Side-chain swaps in an antibody Fv directed at a bacterial aldehyde dehydrogenase

The binder covered a helical surface of a bacterial aldehyde dehydrogenase, where exposed hydrophobic side chains lay among charged and polar ones. All structures and outcomes described here were computed predictions, not measurements.

Target sequence: MNISDETTAKEAIDMWRSKAPKEQLRRIRQAIETLELNQMHYENRGNEKGVIRSENAIDILSQRRMEIESEL

Starting Fv: VH: EVQLVQSGAEVKKPGSSVKVSCKASGYTFTRKYIHWVRQAPGQGLEWIGEIDPKSGTTKYNQKFKDRATLTVDKSTSTAYMELSSLRSEDTAVYYCARDFSYERPGLFDVWGQGTLVTVSS VL: DIQMTQSPSSVSASVGDRVTITCKASQSISNYLAWYQQKPGKSPKLLIYKANNLMSGVPSRFSDSGSGTDFTLTISSLQPEDFATYFCQQHQSYPWTFGGGTKVEIK

Predicted starting complex, target first:
């Protein structure tokens, strides 16, 4: 799954909802790590739109992570 | 442009303390860990600890945990490292470094220019 | 703590030479290895992250290989600007640890 923006972050969250909470957390953390690496790449090239897009996706995934963690 | 700018060189006596500052610019300060790493003259790199600027939460290399204190001031986007009970073997260049990966820490993509701390009797 | 053993400690080489630097971890670090370049009087610069991912602006003559415990950094054709000290660093687990460094010098 290719997570690069708000839309793909939301699609991924929806796809993962049927999985166990620990598996959802594992996938979310991995996706955030990938987005952070991409964000670093965008920042080094001066791509501000890519940085913001990555931040927005990370924020969506982080909110979902907090929701799952609060239910455990 | 992302930058980390450190305070100037210091000369200290054994037993004293030093506080090094690291001012961040060009990015959202609270979204990235700040690490501190030192390098004794002609030697390798040694990780001291990290701080999460959002929460103030710290982790320390066990070697330094009783002497090092990491803090931040969010309002000035500045990180601080204080090292107490200084010894001559603490003579080193002290670097702050940004970790770009909040979820997988330990990758230092932006470094400060370094602060030489000399401890001599 | 995961010990990072780097070899050689120094190498004398000429422009155009192929240079290989090795780094061994005392236990598996998967692919969580970074390489830094440090020129005299300067801060370290991240070259390669997560084994074999070049930072933007790093020339293609730099590469690494390996996984688990054994890693190599290769400079395929040494250039004048590559004379520096190189460090490996693991970020598999706390505390983060560095290799002892390899100084690449003009022969």
């Amino acid at each position: 799954m290719n997570i690069s923006d708000e839309t793909t972050a939301k699609e991924a969250i929806d796809m993962w909802r049927s999985k166990a909470p620990k598996e959802q957390l594992r996938r979310i953390r991995q996706a955030i790590e990938t987005l952070e690496l991409n964000q670093m790449h965008y920042e080094n090239r001066g791509n501000e739109k890519g940085v913001i897009r990555s931040e927005n996706a990370i924020d969506i995934l982080s909110q979902r992570r907090m929701e799952i963690e609060s239910e455990l | 442009e992302v930058q980390l700018v450190q305070s100037g060189a210091e000369v200290k006596k054994p037993g004293s303390s030093v506080k090094v500052s690291c001012k961040a610019s060009g990015y959202t300060f609270t979204r990235k860990y700040i690490h501190w790493v030192r390098q004794a003259p002609g030697q390798g790199l040694e990780w001291i600890g990290e701080i999460d600027p959002k929460s103030g939460t710290t982790k320390y290399n066990q070697k330094f945990k009783d002497r090092a204190t990491l803090t931040v001031d969010k309002s000035t986007s500045t990180a601080y490292m204080e090292l107490s009970s200084l010894r001559s073997e603490d003579t080193a260049v002290y670097y702050c470094a940004r970790d770009f990966s909040y979820e997988r820490p330990g990758l230092f993509d932006v470094w400060g220019q370094g602060t030489l701390v000399t401890v001599s009797s | 703590d995961i010990q990072m053993t780097q070899s050689p400690s120094s190498v004398s080489a000429s422009v155009g030479d192929r240079v290989t630097i090795t780094c061994k971890a005392s236990q598996s670090i998967s692919n969580y290895l970074a390489w830094y370049q440090q020129k005299p009087g300067k801060s370290p610069k991240l070259l390669i992250y997560k084994a074999n991912n070049l930072m933007s602006g790093v020339p293609s003559r730099f590469s690494d290989s390996g996984s688990g415990t054994d890693f190599t950094l290769t400079i395929s054709s040494l250039q004048p600007e590559d004379f520096a000290t190189y460090f490996c660093q693991q970020h598999q687990s706390y505390p983060w640890t560095f290799g002892g460094g390899t100084k690449v010098e003009i022969k």

Binder residues are marked HC (heavy chain) or LC (light chain), and unmarked residues belong to the target. Numbering is sequential along each chain and follows no antibody scheme.

(1) The binder bearing HC Arg31→His was predicted to engage the target less tightly than the starting design. In CDR-H1, the arginine had rested against Glu55 and formed a salt bridge with Asp59. Losing that charge pair may have mattered in this setting, but the variant could not be placed reliably. The swap was dropped.

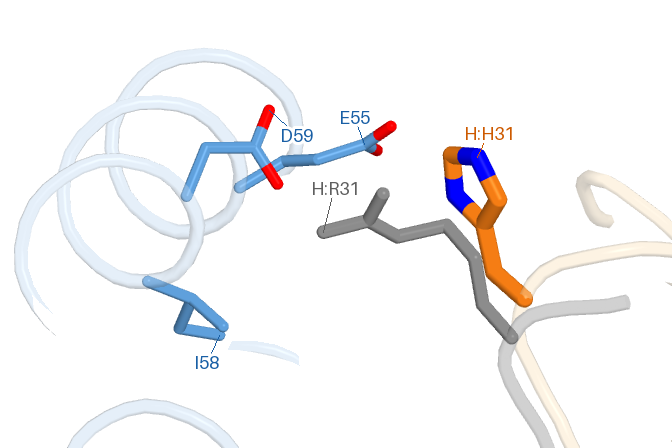
HC Arg31→His near Glu55 and Asp59, with the old side chain gray, the new one orange and target residues blue. Only one of the repeated predictions is pictured each time, with dashes for its possible hydrogen bonds; some don't hold up in repeat predictions, and the text doesn't count them.

(2) Together, HC Phe100→Leu, HC Glu103→Leu and LC Tyr49→Arg greatly destabilized the modelled complex. In CDR-H3, the phenylalanine had contacted Glu36, Leu37 and Met40, and the glutamate had paired with Arg65. The framework tyrosine had covered Leu37 and Met40. With no dependable structure, the loss could not be traced to one swap, and none was kept.

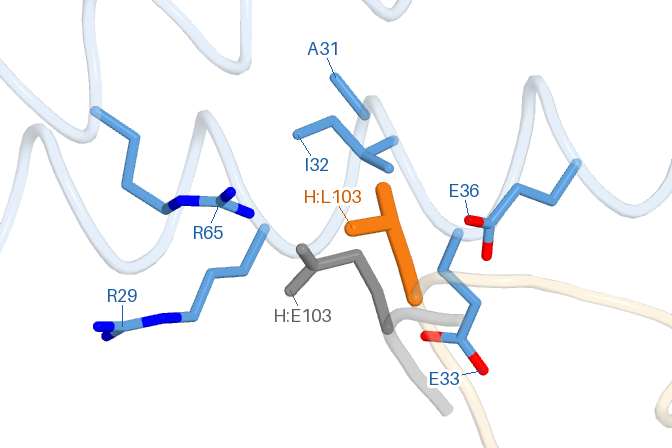
HC Glu103→Leu, overlaid on the earlier design's pose, near Arg29, Ile32, Glu36 and Arg65.

(3) For LC Tyr32→Phe, binding was expected to hold. This CDR-L1 tyrosine had only grazed Glu33, and phenylalanine made no lasting contact, so the hydroxyl probably contributed little. The starting Fv remained the best design so far.

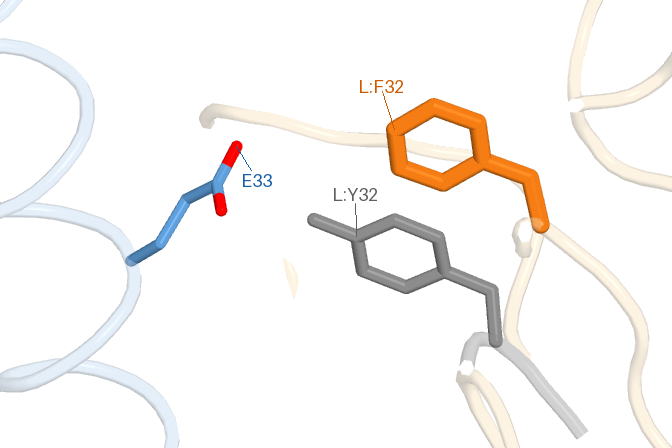
LC Tyr32→Phe beside Glu33.

(4) HC Asp109→Asn gave a gain in predicted affinity. Both side chains lay against Met40 from the base of CDR-H3, but aspartate placed a negative charge close to Glu43. The similarly sized, neutral amide probably relieved repulsion while preserving the packing. The swap was carried forward.

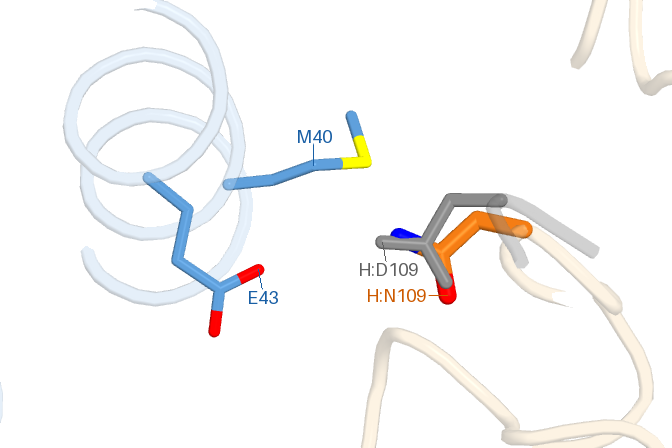
HC Asp109→Asn with Met40 and Glu43.

(5) With LC Met55→Val, computed binding moved in no clear direction from the best design so far. The CDR-L2 methionine had reached Met40, whereas the shorter valine only brushed Asn44. This particular contact with Met40 thus seemed dispensable, although methionine was retained.

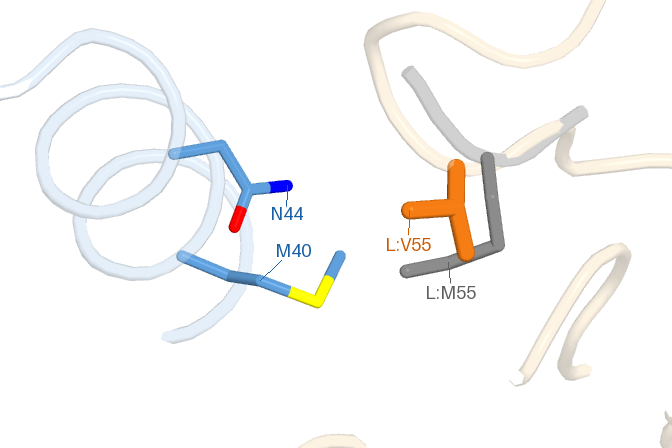
LC Met55→Val with Met40 and Asn44.

(6) The design bearing HC Arg98→His, LC Tyr49→Phe and LC Ser56→Thr was predicted to bind far less tightly. The original residues had supplied, respectively, a salt bridge to Glu43, packing against Leu37 and Met40, and a contact with Asn44. Loss of the salt bridge was one plausible cause, but the swaps were not separated and the binding geometry was uncertain. The design was set aside.

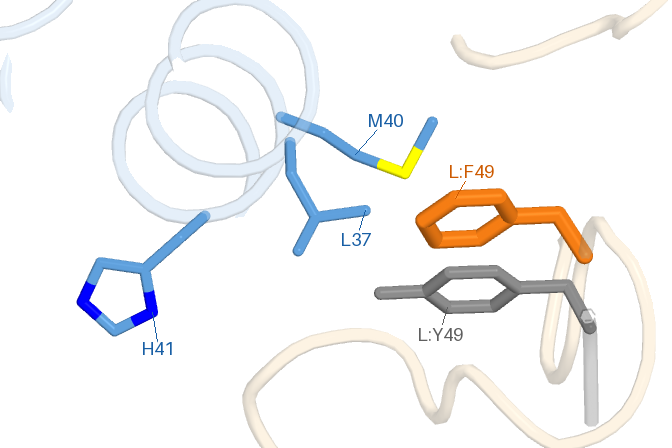
LC Tyr49→Phe with Leu37, Met40 and His41.

(7) LC Ser56→Thr alone left the predicted stability of the complex about unchanged. In CDR-L2, threonine kept the contact with Asn44 and added a hydrogen bond to His41 without evident benefit. It was not adopted here, and the result pointed to one or both of the other swaps as the trouble in design 6.

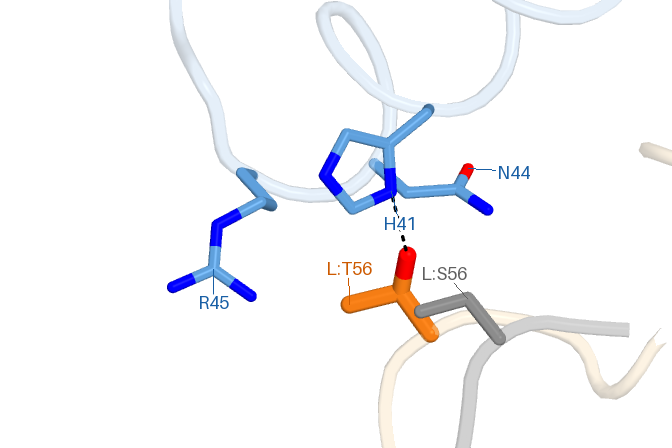
LC Ser56→Thr with His41, Asn44 and Arg45.

(8) For HC Phe100→Pro, binding was expected to rise sharply. Phenylalanine had lain against Leu37 and Met40, while proline touched only Met40, and HC Glu103 gained a salt bridge to Arg29. Because proline restricts the backbone, it may have settled CDR-H3 into a better-fitting shape that outweighed the lost packing. This became the best design so far.

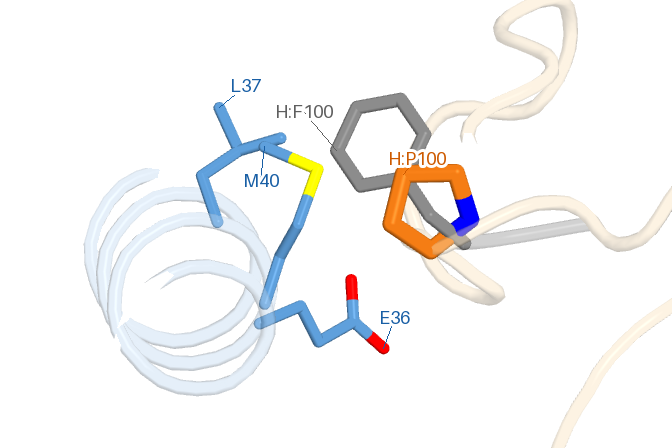
HC Phe100→Pro with Glu36, Leu37 and Met40.

(9) HC Thr57→Ser gave about the same predicted affinity. Neither residue at this CDR-H2 position made a persistent contact with the target, which probably explained why removing a methyl group mattered little. Threonine stayed.

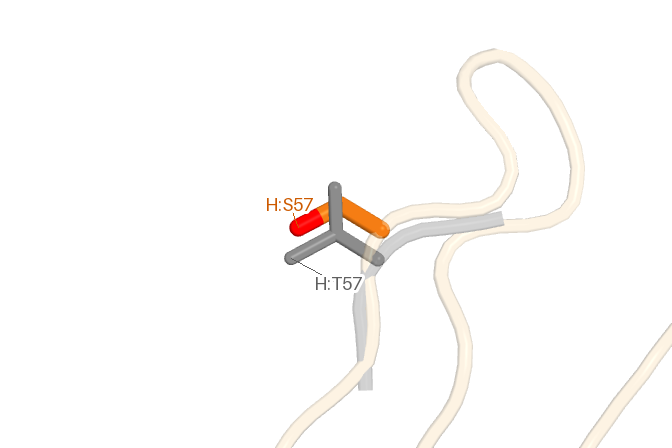
HC Thr57→Ser, with no target residue near enough to be drawn.

(10) HC Tyr33→Leu, HC Glu103→Ile and LC Ser56→Thr together moved computed binding upward. At HC 103, isoleucine gave up salt bridges to Arg29 and Arg65 but kept the backbone hydrogen bond to Glu36. Its packing extended beyond Arg29 and Ile32 to Glu33, Glu36 and Arg65, whose aliphatic stems can accommodate a nonpolar neighbour. LC Thr56 traded serine's hydrogen bond to Asn44 for one to His41 and lay against Asn44 and Arg45. Neither residue at HC 33, in CDR-H1, steadily touched the target. No single swap could be credited, and all three were carried forward.

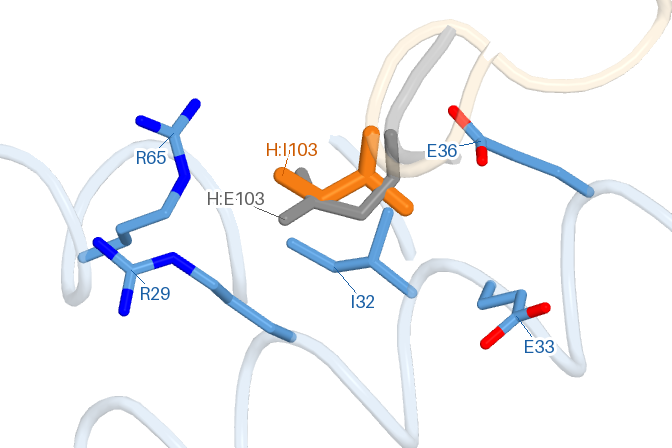
HC Glu103→Ile among Arg29, Ile32, Glu33, Glu36 and Arg65.

(11) The binder bearing LC Thr56→Ser was predicted to engage about as tightly as the best design so far. Serine bonded to Asn44 again, in place of threonine's bond to His41 and its packing. The gain in design 10 therefore probably came from the HC swaps, of which only the isoleucine contacted the target. Threonine was retained.

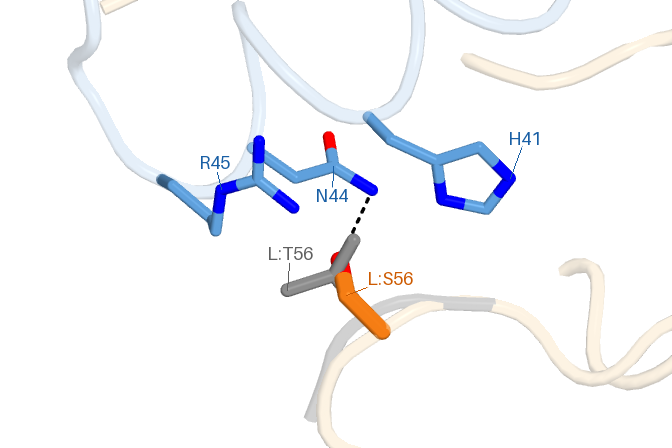
LC Thr56→Ser with His41, Asn44 and Arg45.

(12) LC Tyr49→Met destabilized the modelled complex. Methionine still covered Leu37 and Met40 but lacked the tyrosine's packing and hydrogen bond with His41, and LC Thr56 also lost its bond to that histidine. The phenolic ring apparently served both the nonpolar patch and its polar edge, and tyrosine was kept.

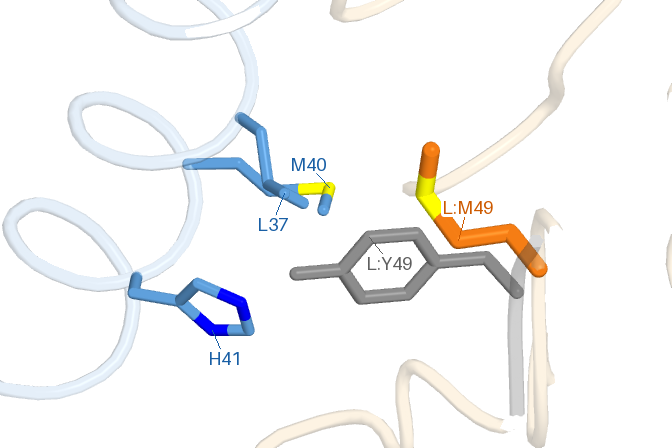
LC Tyr49→Met with Leu37, Met40 and His41.

(13) For HC Tyr102→Ile, binding was expected to stay level. Both residues bonded to Glu36 through the CDR-H3 backbone, an interaction that evidently did not need the aromatic ring. The swap was not adopted.

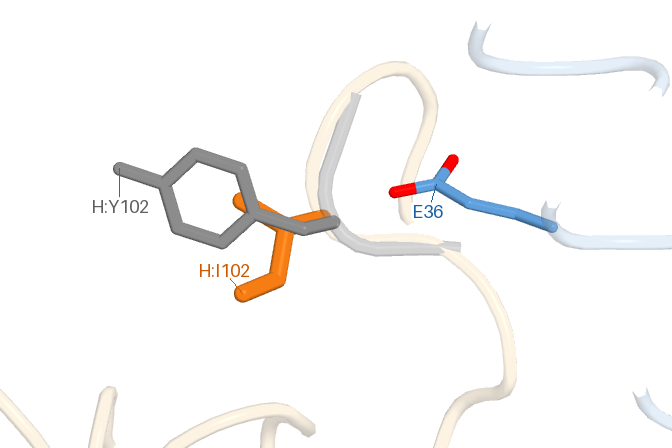
HC Tyr102→Ile beside Glu36.

(14) Combining HC Pro100→Phe, HC Ile103→Glu and HC Asn109→Asp gave a large loss in predicted affinity. Phenylalanine regained Leu37 and glutamate paired with Arg65, but packing at HC 103 shrank and aspartate again faced the like charge of Glu43. HC Ser101 also stopped packing against Glu36, as did LC Tyr49 against His41. The result supported the three replaced residues as a group without ranking them, and they stayed.

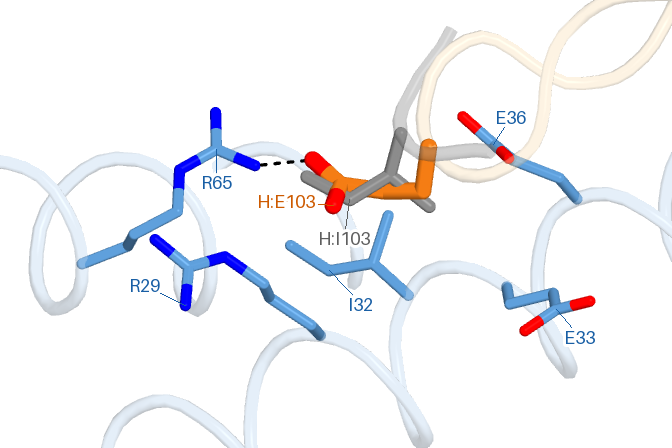
HC Ile103→Glu among Arg29, Ile32, Glu33, Glu36 and Arg65.

(15) HC Arg31→His, now made in the best design so far, shifted computed binding in no clear direction. Histidine lost the salt bridge to Asp59 but stayed against Glu55 and hydrogen-bonded to it. The contrast with design 1 suggested that the remodelled interface depended less on that bridge. Arginine was retained.

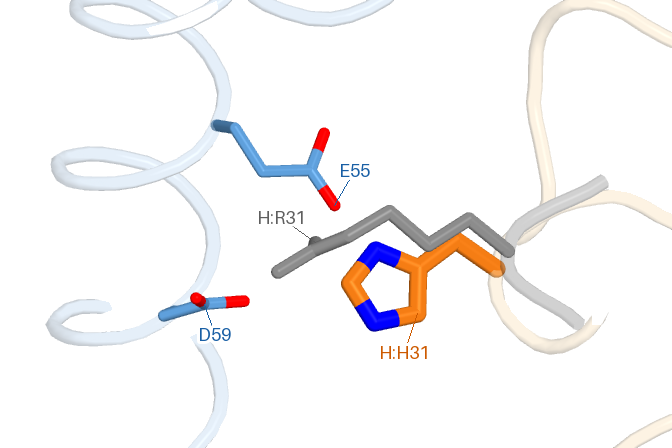
HC Arg31→His with Glu55 and Asp59.

(16) With HC Ser101→Tyr, the binder was predicted to hold the target far less tightly. The CDR-H3 serine had nestled against Glu36 and hydrogen-bonded to it, whereas tyrosine lay on Glu33 and Leu37. HC Ile103 also lost its backbone bond to Glu36, and HC Arg104 its contact with Glu33. The bulky ring probably displaced the loop, and the swap was discarded.

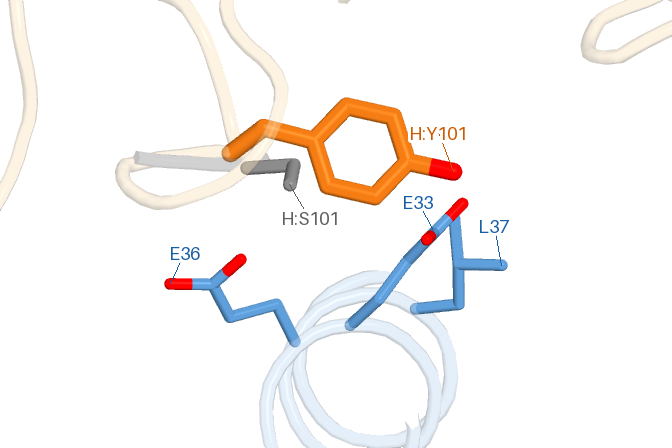
HC Ser101→Tyr with Glu33, Glu36 and Leu37.

(17) HC Pro100→Tyr strongly destabilized the modelled complex. Tyrosine touched Glu36 and Leu37 as well as Met40, so lost contacts did not explain the result. As with phenylalanine, an aromatic residue may have suited the loop's shape less well than the compact, rigid proline, which was kept.

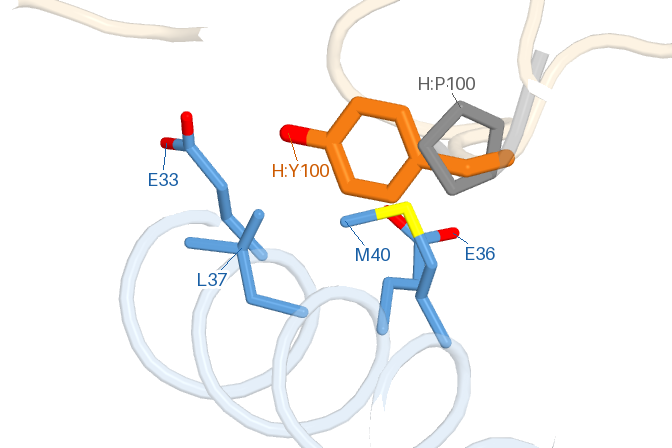
HC Pro100→Tyr with Glu33, Glu36, Leu37 and Met40.

(18) For HC Pro100→Phe, HC Tyr102→Arg and LC Thr56→Ser together, binding was expected to fall steeply. Phenylalanine contacted Glu36 and Met40, arginine kept the backbone bond to Glu36, and serine only skimmed Asn44 and Arg45. Packing was lost between HC Ser101 and Glu36 and between HC Ile103 and Arg65. Designs 8, 11 and 17 made removal of proline the likeliest cause, although the arginine was never tested alone. None of these swaps was kept.

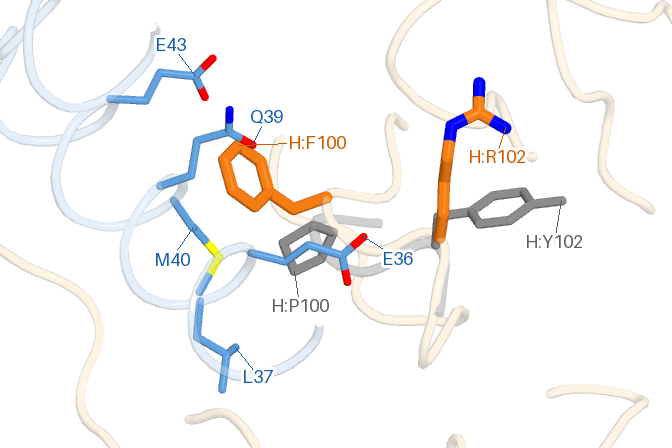
HC Pro100→Phe and HC Tyr102→Arg with Glu36, Leu37, Gln39, Met40 and Glu43.

Design 10 was the best overall, carrying HC Tyr33→Leu, HC Phe100→Pro, HC Glu103→Ile, HC Asp109→Asn and LC Ser56→Thr. Its interface was modelled with confidence, and its predicted binding was far better than that of the starting Fv.

Final Fv: VH: EVQLVQSGAEVKKPGSSVKVSCKASGYTFTRKLIHWVRQAPGQGLEWIGEIDPKSGTTKYNQKFKDRATLTVDKSTSTAYMELSSLRSEDTAVYYCARDPSYIRPGLFNVWGQGTLVTVSS VL: DIQMTQSPSSVSASVGDRVTITCKASQSISNYLAWYQQKPGKSPKLLIYKANNLMTGVPSRFSDSGSGTDFTLTISSLQPEDFATYFCQQHQSYPWTFGGGTKVEIK

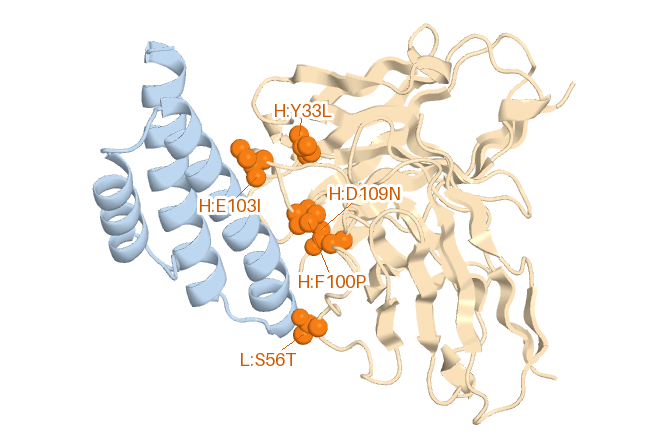
The final complex, with the target pale blue, the binder pale orange and side chains that differ from the start as orange spheres.

The predictions favored a binder whose CDR-H3 fitted closely around Glu36 and Met40. This meant proline at HC 100, a small hydrogen-bonding serine at HC 101, and backbone bonds to Glu36 from HC 102 and HC 103. A neutral amide was preferred at HC 109, near Glu43, and tyrosine at LC 49 spanned Leu37, Met40 and His41. A branched nonpolar residue at HC 103 and the salt bridge from HC Arg98 to Glu43 also appeared useful, but only on the evidence of combined swaps. The single swaps tried at HC 57, HC 102, LC 32, LC 55 and LC 56 made little difference, while histidine at HC 31 was tolerated only in the improved interface. The predictions argued against aromatic bulk at HC 100 or HC 101, a negative charge at HC 109, and giving up the contacts between LC Tyr49 and His41.